Mutating a minibinder against an Amycolatopsis thioredoxin

The target was a thiol-disulfide isomerase/thioredoxin from Amycolatopsis.

Target sequence: MNWLRAAGALLAAALAIASSGCSAADAGTFQLVSPNGQTSIRYPPHERQTIPDLTGPSVTDPGSTLSVAGYAGRVVVLNVWGSWCPPCRTETHVLKRLSEAHPDVAVLGVNVRDDPDAAADFMRGFAVNYPSMFDESGRILLNLRGIPLSAVPVTLVVDKLQRVASVHLGAVLDADLEPVLRDVLAEPAHA

Starting binder sequence: MNEEELLERIERLAELTDELGEDIELLQIAKEQMLEQFEKAENPAEARMHVELYSWPILDYAKDEGLDPDVIEEFEEVYDEVMDYLDSL

Computed backbone of the complex, before any changes:
């Protein structure tokens, strides 16, 4: 047992004190709730939290601004990715198929902790057919509380009422998303 | 630098984040994640990754909002010392 365990003991005490001051009562943030440490979580409508207004410049058109709020009334598949992320490369085919198969669903990427040219090259090289926000520092992702930056790729399904219906940590397959999409697409666009 | 001095530097990053904005929720979230993930790290490379991942949004926010530049500068200096040490392991 080495330096890591000694460091952990001291930092754990400091973290416990800091967390007592952190009230999540304020609107405009999302807090991940992962019952039993699940990596694929679906929320019933009464447990869904409003997604914060995530906004950022487009990776492929830096002069334009994208936002999740811009898709109000539609189901959104929000995908957090990086060009440095090997699983993100293979999952891109799933998201492209989803975008083509469900024209009533918006697919929106959030590119995090990336070089802007590398991000743009990725989207061109894989012929990505949906837009992405650029989040060089990862600070947009911090509005999604409890989702560690190291968990990339991450996929959220946002319902028609701008609430998070599911969270998927790690690369997704068609089978992971289709059941939740079916359910949220059938839901009314009004409370 | 040694293990004890590393821990002091990590604690100093947390203190500097509080000096930037103890009541700024985004900064407190980044600080809490940095400390938690650093504690859970199983090797120096993993520790390095977590410190880097959470320090960037702190610095980006602090610079974008025009927070205290002297605190930002010290944060960068301490961050560089931590990264240099972890790279040496």
């Amino acid at each position: 047992m080495n330096w890591l365990r000694a460091a952990g003991a001291l930092l754990a005490a400091a973290l416990a004190i800091a967390s007592s001051g952190c009230s999540a009562a304020d609107a405009g943030t999302f807090q991940l709730v992962s019952p039993n440490g699940q990596t694929s979580i679906r929320y019933p409508p009464h447990e869904r939290q409003t997604i914060p207004d995530l906004t950022g410049p487009s990776v492929t058109d830096p002069g334009s601004t994208l936002s999740v709020a811009g898709y109000a009334g539609r189901v959104v598949v929000l995908n957090v990715w990086g060009s440095w992320c090997p699983p993100c490369r293979t999952e891109t085919h799933v998201l492209k198929r989803l975008s083509e198969a469900h024209p009533d669903v918006a697919v929106l990427g959030v590119n995090v902790r990336d070089d802007p040219d590398a991000a743009a090259d990725f989207m061109r090289g894989f012929a990505v057919n949906y837009p992405s926000m650029f989040d060089e520092s990862g600070r947009i992702l911090l509005n999604l509380r409890g989702i560690p930056l190291s968990a990339v790729p991450v996929t959220l399904v946002v319902d028609k009422l701008q609430r998070v219906a599911s969270v998927h940590l790690g690369a997704v397959l068609d089978a992971d998303l289709e059941p939740v999409l079916r359910d949220v697409l059938a839901e009314p666009a009004h409370a | 630098m040694n293990e004890e001095e590393l821990l002091e530097r990590i604690e100093r990053l947390a203190e500097l984040t509080d000096e930037l904005g103890e009541d700024i929720e985004l900064l407190q979230i980044a600080k809490e994640q940095m400390l938690e993930q650093f504690e859970k790290a199983e090797n120096p490379a993993e520790a390095r990754m977590h410190v880097e991942l959470y320090s960037w949004p702190i610095l980006d926010y602090a610079k974008d909002e025009g927070l205290d530049p002297d605190v930002i500068e010290e944060f960068e200096e301490v961050y560089d010392e931590v990264m240099d040490y972890l790279d040496s392991l």

Every structure and binding effect described here was computed rather than measured.

1. The first round made two mutations in the starting binder, Ile10→Val in helix 1 and Phe38→Met in helix 2. Ile10 had no consistent target contact, while Phe38 grazed target Leu4, Ala7 and Leu11. Predicted binding was essentially unchanged, and the starting binder remained the working design. Neither new side chain engaged the target, and contacts gained elsewhere, from binder Met49 to target Ser150 and binder Tyr61 to target Arg139, brought no net benefit.

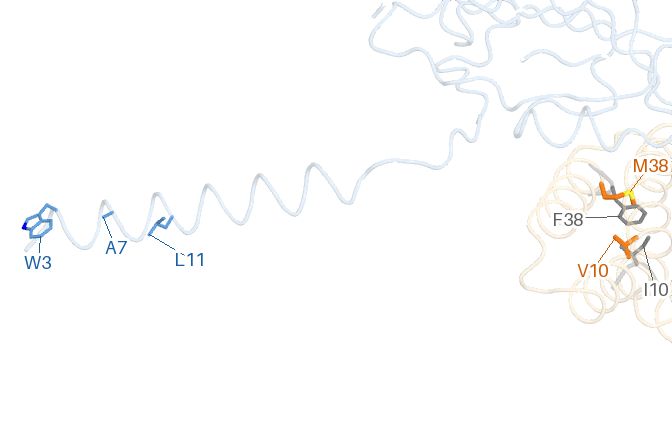
Phe38→Met and Ile10→Val are shown with target Trp3, Ala7 and Leu11, with old side chains gray, new ones orange and target residues blue. Dashes in these pictures mark polar contacts in a single prediction; the description keeps to bonds found in a majority of the models.

2. Trp56→Glu replaced a helix 3 aromatic that rested against target Ser137. The modelled interaction got weaker, and the mutation was dropped. The variant could not be placed reliably on the target, so its contacts are unknown. Plausibly, it lost a broad packing surface while bringing a negative charge near target Glu136.

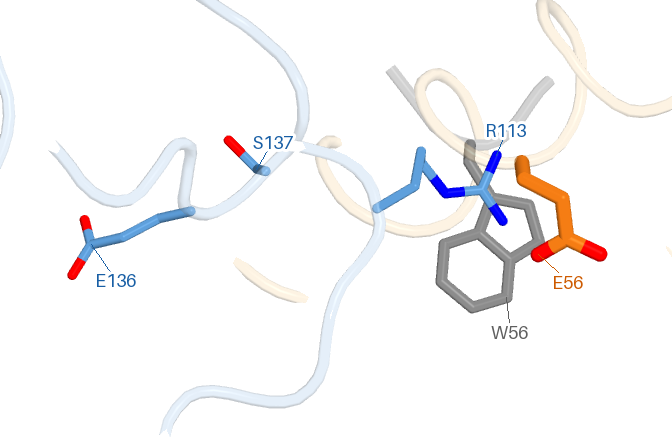
Trp56→Glu is shown with target Arg113, Glu136 and Ser137.

3. Pro57→Val changed the next residue in helix 3, which lay against target Arg139 and Leu142. Predicted binding was much stronger, and this became the working design. Valine contacted target Ser137, Gly138 and Arg139. Binder Asp60 gained a backbone hydrogen bond with target Arg139, while binder Gln37 and Met49 reached target Pro148 and Ser150, respectively. Proline cannot donate a helical hydrogen bond, so replacing it may have seated the helix better while keeping the position nonpolar.

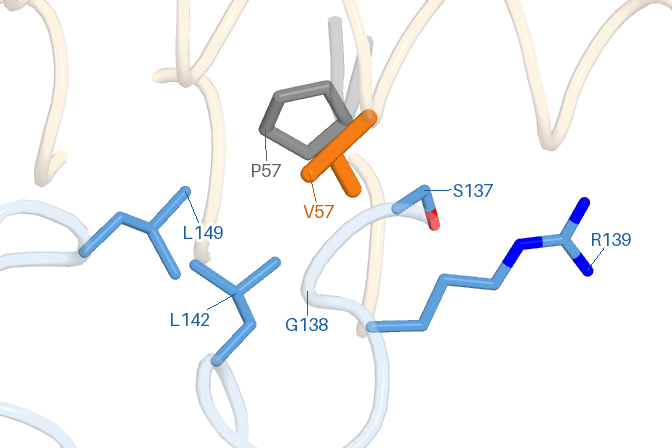
Pro57→Val is shown with target Ser137, Gly138, Arg139, Leu142 and Leu149.

4. Phe38→His altered a helix 2 residue that now touched target Met1, Trp3 and Leu11. The mutation was computed to be unfavorable and was not kept. Histidine found no lasting contact, the binder shifted, and its Ala47 and Leu86 came away from target Trp3. The more polar ring probably suited this hydrophobic patch poorly.

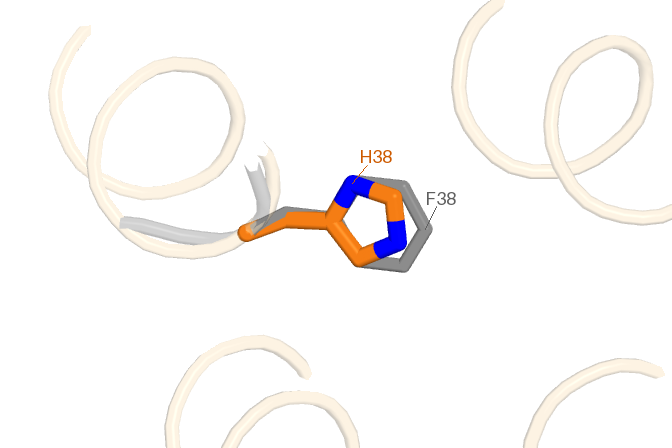
Phe38→His is shown with the old binder laid onto the new pose and no target residue close enough to draw.

5. Tyr61→Leu exchanged a helix 3 ring that leaned on target Arg139 for a smaller aliphatic group. The modelled interaction got stronger, so Leu61 joined the working design. Leucine touched the same arginine, and the contacts alone do not explain the gain. It may fit the arginine's hydrocarbon stem better, or help through its preference for helices.

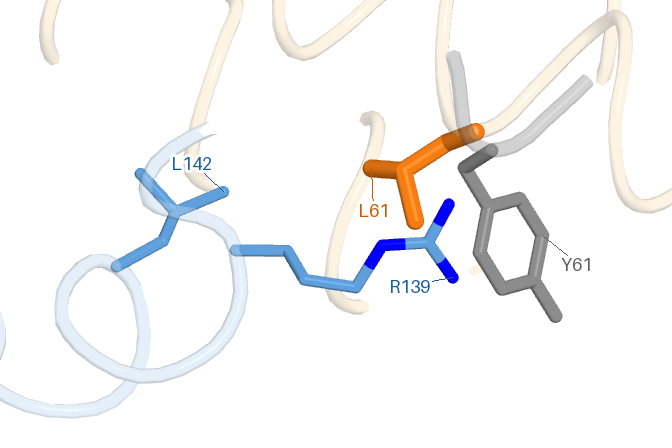
Tyr61→Leu is shown beside target Arg139 and Leu142.

6. This round combined Glu3→Val in helix 1 with Trp56→Tyr in helix 3. Glu3 touched target Leu4 and hydrogen-bonded to the backbone of target Ala6, while Trp56 no longer had a consistent partner. The pair was computed to be favorable, and both were carried forward. Val3 lay against target Leu4 and Ala9, and Tyr56 contacted target Glu136 and Ser137, hydrogen-bonding to the glutamate. Binder Leu7 lost target Leu10, and binder Asp60 came near the like charge of target Glu136. Either the nonpolar match or the new hydrogen bond could have outweighed those costs, but neither mutation was tested alone.

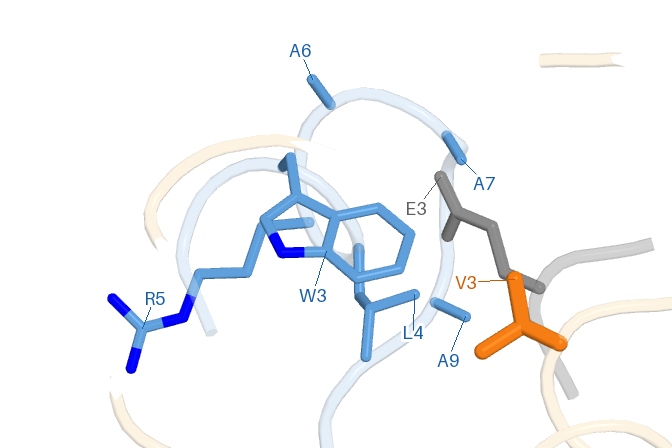
Glu3→Val is shown with target residues including Leu4, Ala6 and Ala9.

7. Ile29→Lys put a charge on helix 2 where isoleucine had contacted target Leu142 and Arg145. Predicted binding was weaker, and Ile29 stayed. Lysine retained target Leu142 and hydrogen-bonded to target Asn143, while binder Gln33 bonded to the backbone of target Leu142. However, packing against target Arg145 disappeared, as did that of binder Tyr56 and Asp64 against target Glu136 and Arg139. The new hydrogen bonds apparently did not repay the cost of placing a positive charge beside a leucine and an arginine.

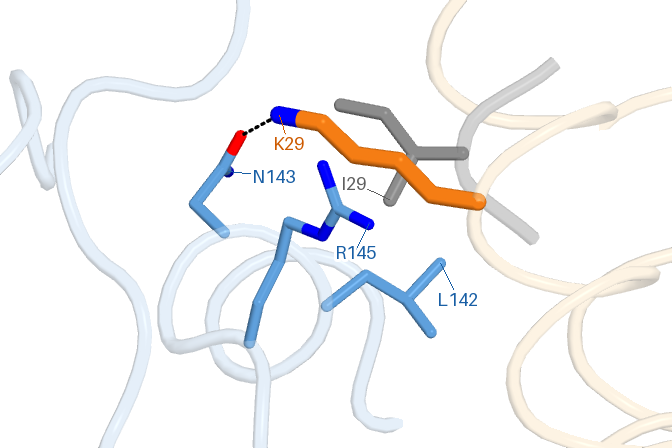
Ile29→Lys is shown with target Leu142, Asn143 and Arg145.

8. Asp64→Leu in helix 3 came with Leu86→Lys in helix 4. Asp64 lay against target Arg139 in a salt bridge, and Leu86 touched target Trp3. The modelled interaction got much weaker, and both mutations were discarded. No dependable binding arrangement emerged. Removing the arginine's charge partner and making a hydrophobic contact charged could each have hurt, and their shares cannot be separated.

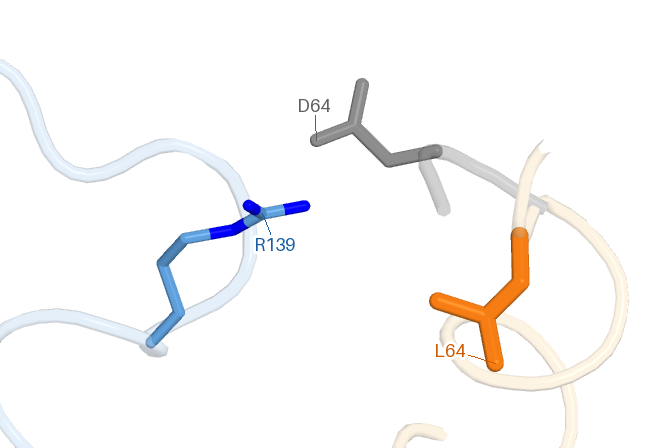
Asp64→Leu is shown near target Arg139, with the variant laid onto the earlier design's pose.

9. Glu11→Leu changed a helix 1 residue that had no regular contact with the target. Predicted binding stayed about level, so the working design kept its glutamate. The leucine reached target Ala14, and binder Leu26 picked up target Asn143. These additions were presumably too peripheral to matter.

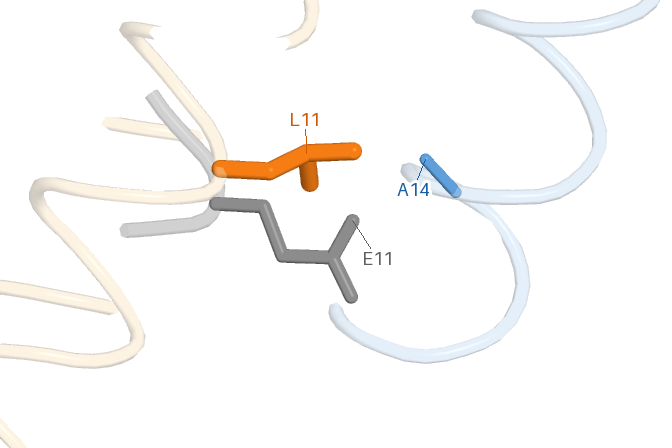
Glu11→Leu is shown beside target Ala14.

10. Leu61→Tyr restored the original ring where leucine had been resting on target Arg139. The reversal was computed to be unfavorable, and Leu61 was retained. Tyrosine still touched the arginine, which binder Leu26 now also reached, but binder Val57 lost target Leu142. The bulkier ring may have disturbed neighboring packing, consistent with round 5.

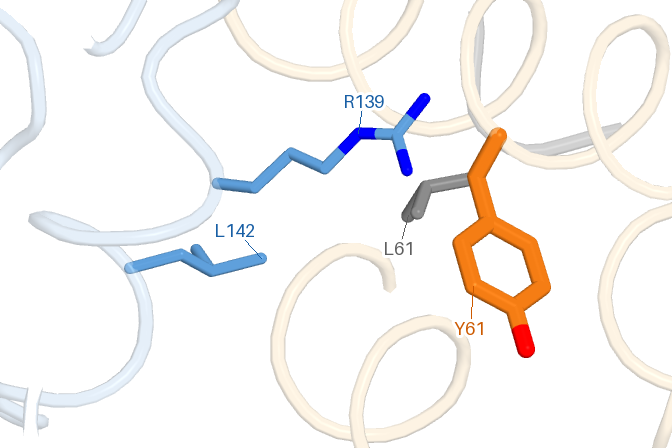
Leu61→Tyr is shown beside target Arg139 and Leu142.

11. Asn43→Asp, in a binder loop, was paired with Asp64→Glu. Asn43 only brushed target Trp3, whereas Asp64 made both a packing contact and a salt bridge with target Arg139. The modelled interaction hardly changed, and neither mutation was adopted. Asp43 still brushed the tryptophan, and Glu64 kept the salt bridge without the packing. This suggests that charge mattered more than side-chain length at position 64.

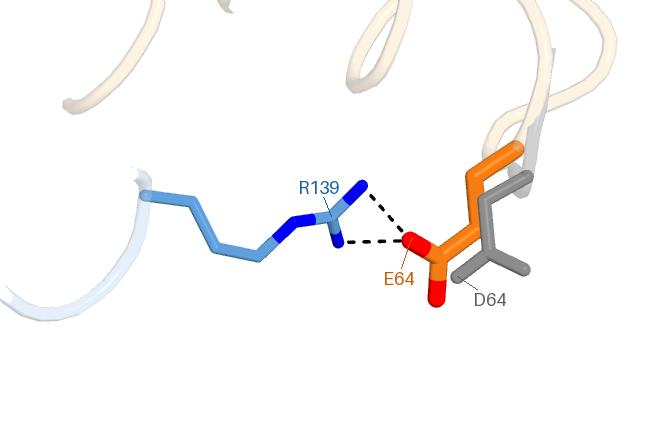
Asp64→Glu is shown with target Arg139.

12. Leu89→Arg replaced the binder's C-terminal residue, which sat against target Trp3. The mutation was computed to be roughly neutral and was left out. Arginine made no persistent target contact, so the leucine's contact with the tryptophan had probably contributed little.

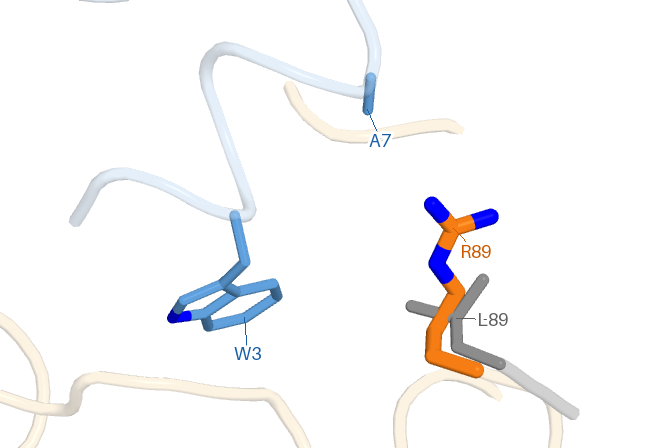
Leu89→Arg is shown with target Trp3 and Ala7.

13. Glu25→Ile and Ala30→Lys both fell in helix 2. Glu25 grazed target Thr29, and Ala30 sat against target Leu142. Predicted binding was much weaker, and the working design stood. The variant's position on the target was uncertain. A long, charged lysine may not fit where alanine met the leucine, although the mutation at position 25 could also be responsible.

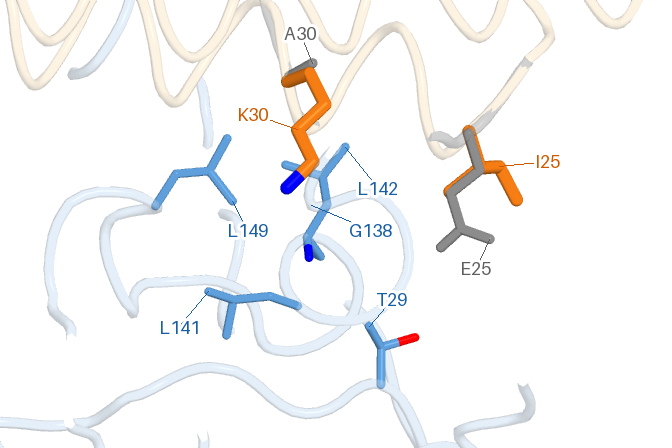
Ala30→Lys and Glu25→Ile are shown with target Thr29, Leu141, Leu142 and Leu149, with the variant laid onto the earlier design's pose.

14. Leu89→Lys again changed the terminal leucine that touched target Trp3. There was no appreciable change in predicted binding, and Leu89 remained. Like arginine in round 12, lysine had no stable partner on the target, supporting the inference that this contact was dispensable.

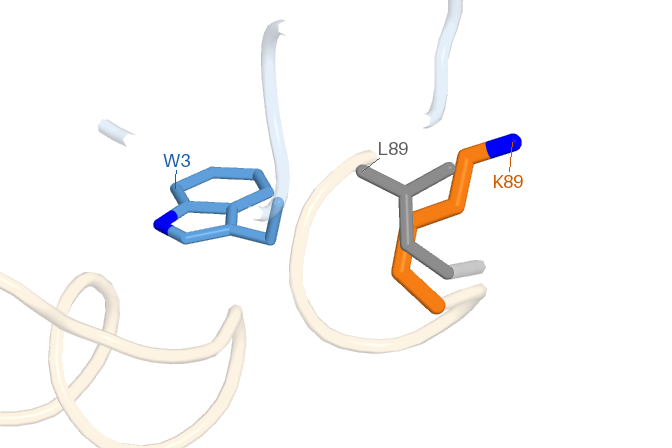
Leu89→Lys is shown with target Trp3.

15. Glu32→Ala removed a helix 2 carboxylate that had no sustained target contact. The modelled interaction was about as strong as before, and the mutation was not carried forward. Alanine also stayed clear of the target, so this position seemed to contribute little to the interface.

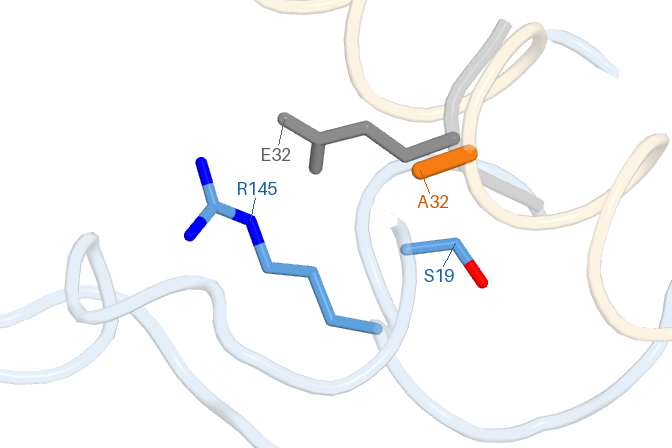
Glu32→Ala is shown with target Ser19 and Arg145.

16. Ile29→Asp and Val57→Thr were introduced together. Ile29 contacted target Leu142 and Arg145, while Val57 touched target Ser137, Arg139 and Leu142. The pair was computed to be strongly unfavorable and was rejected. Asp29 still touched target Leu142, but the binder shifted. Thr57 hydrogen-bonded to the side chain and backbone of target Ser150, and binder Gln33 to the backbone of target Gly146. Binder Leu26 lost target Leu142, binder Leu53 lost target Ser150, and binder Tyr54 lost its bond to the backbone of target Leu149. Making the surroundings of target Leu142 more polar probably undermined the fit, though neither mutation can be singled out.

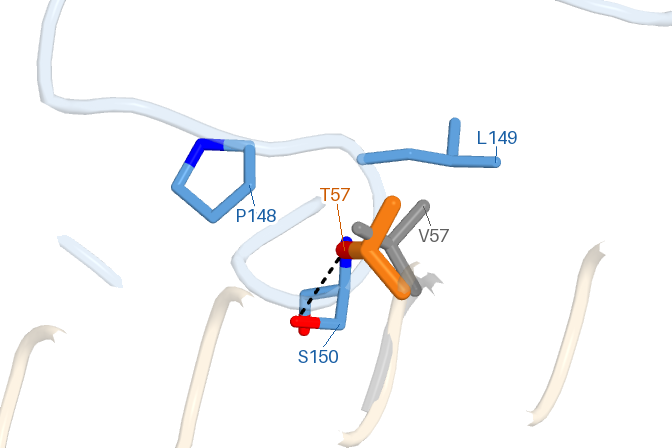
Val57→Thr is shown with target Pro148, Leu149 and Ser150, with the old binder laid onto the new pose.

17. Glu42→Arg in a loop accompanied Asp60→Pro in helix 3. Glu42 skimmed target Trp3. Asp60, although near the like charge of target Glu136, touched and hydrogen-bonded to target Ser137 and formed a salt bridge with target Arg139. The modelled interaction got far weaker, and neither mutation was kept. No reliable arrangement of the complex was found. Proline is the likelier cause, since it removes those polar bonds and can distort a helix, but it was not tested alone.

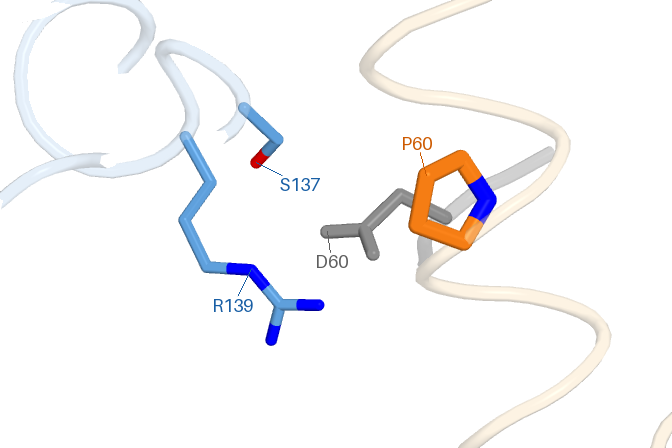
Asp60→Pro is shown with target Ser137 and Arg139, with the variant laid onto the earlier design's pose.

18. Leu26→Val shortened a helix 2 side chain that lay against target Leu142. Predicted binding was weaker, so Leu26 stayed. Valine still touched that leucine, and binder Val57 gained target Gly138. However, binder Ala30 lost target Leu142, and binder Asp64 no longer packed against target Arg139. The shorter, beta-branched residue may have loosened the surrounding fit.

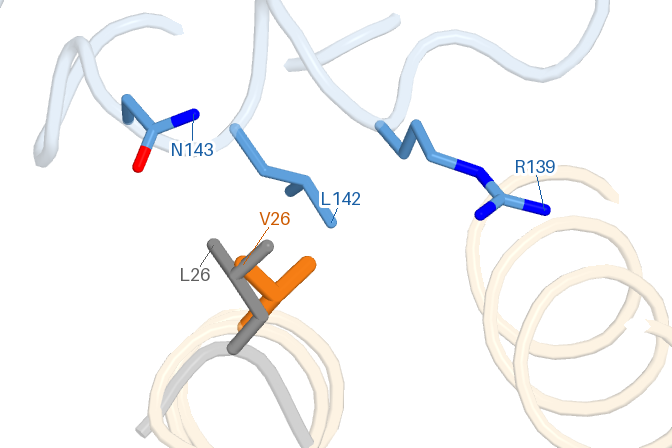
Leu26→Val is shown with target Arg139, Leu142 and Asn143.

The best design overall was the working design from round 6, carrying Glu3→Val, Trp56→Tyr, Pro57→Val and Tyr61→Leu. Its predicted binding was much stronger than that of the starting binder, and its interface was modelled with confidence.

Final binder sequence: MNVEELLERIERLAELTDELGEDIELLQIAKEQMLEQFEKAENPAEARMHVELYSYVILDLAKDEGLDPDVIEEFEEVYDEVMDYLDSL

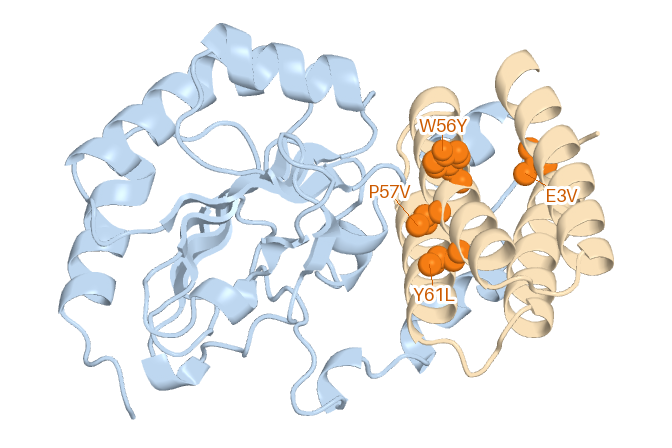
The final complex is shown with the target pale blue, the binder pale orange and the side chains that differ from the start as orange spheres.

The predictions favor a binder whose helices 2 and 3 surround target Leu142 with nonpolar surface. Binder Leu26, Ile29, Ala30, Tyr54 and Val57 supplied it, while binder Leu53 and Tyr54 covered target Leu149, the tyrosine also bonding to its backbone. Valine in place of proline at 57 gave the largest predicted gain, and leucine was preferred to valine at 26 and to tyrosine at 61.

Beside this core, the predictions favor acidic binder residues at 60 and 64 facing target Arg139, with either aspartate or glutamate tolerated at 64. Binder Tyr56, bonding to target Glu136, and Val3, against target Leu4 and Ala9, were favorable as a pair. Near the target's N-terminus, hydrophobic residues appear to suit binder position 38 and, less certainly, 86, whereas positions 11, 32 and 89 tolerated the mutations tried.

The predictions argue against proline in the contacting stretch of helix 3, glutamate at binder position 56, charged groups around target Leu142, and removing the acids that meet target Arg139, although several of these warnings rest on paired mutations. Extra hydrogen bonds did not rescue predicted binding when they came at the expense of nonpolar packing.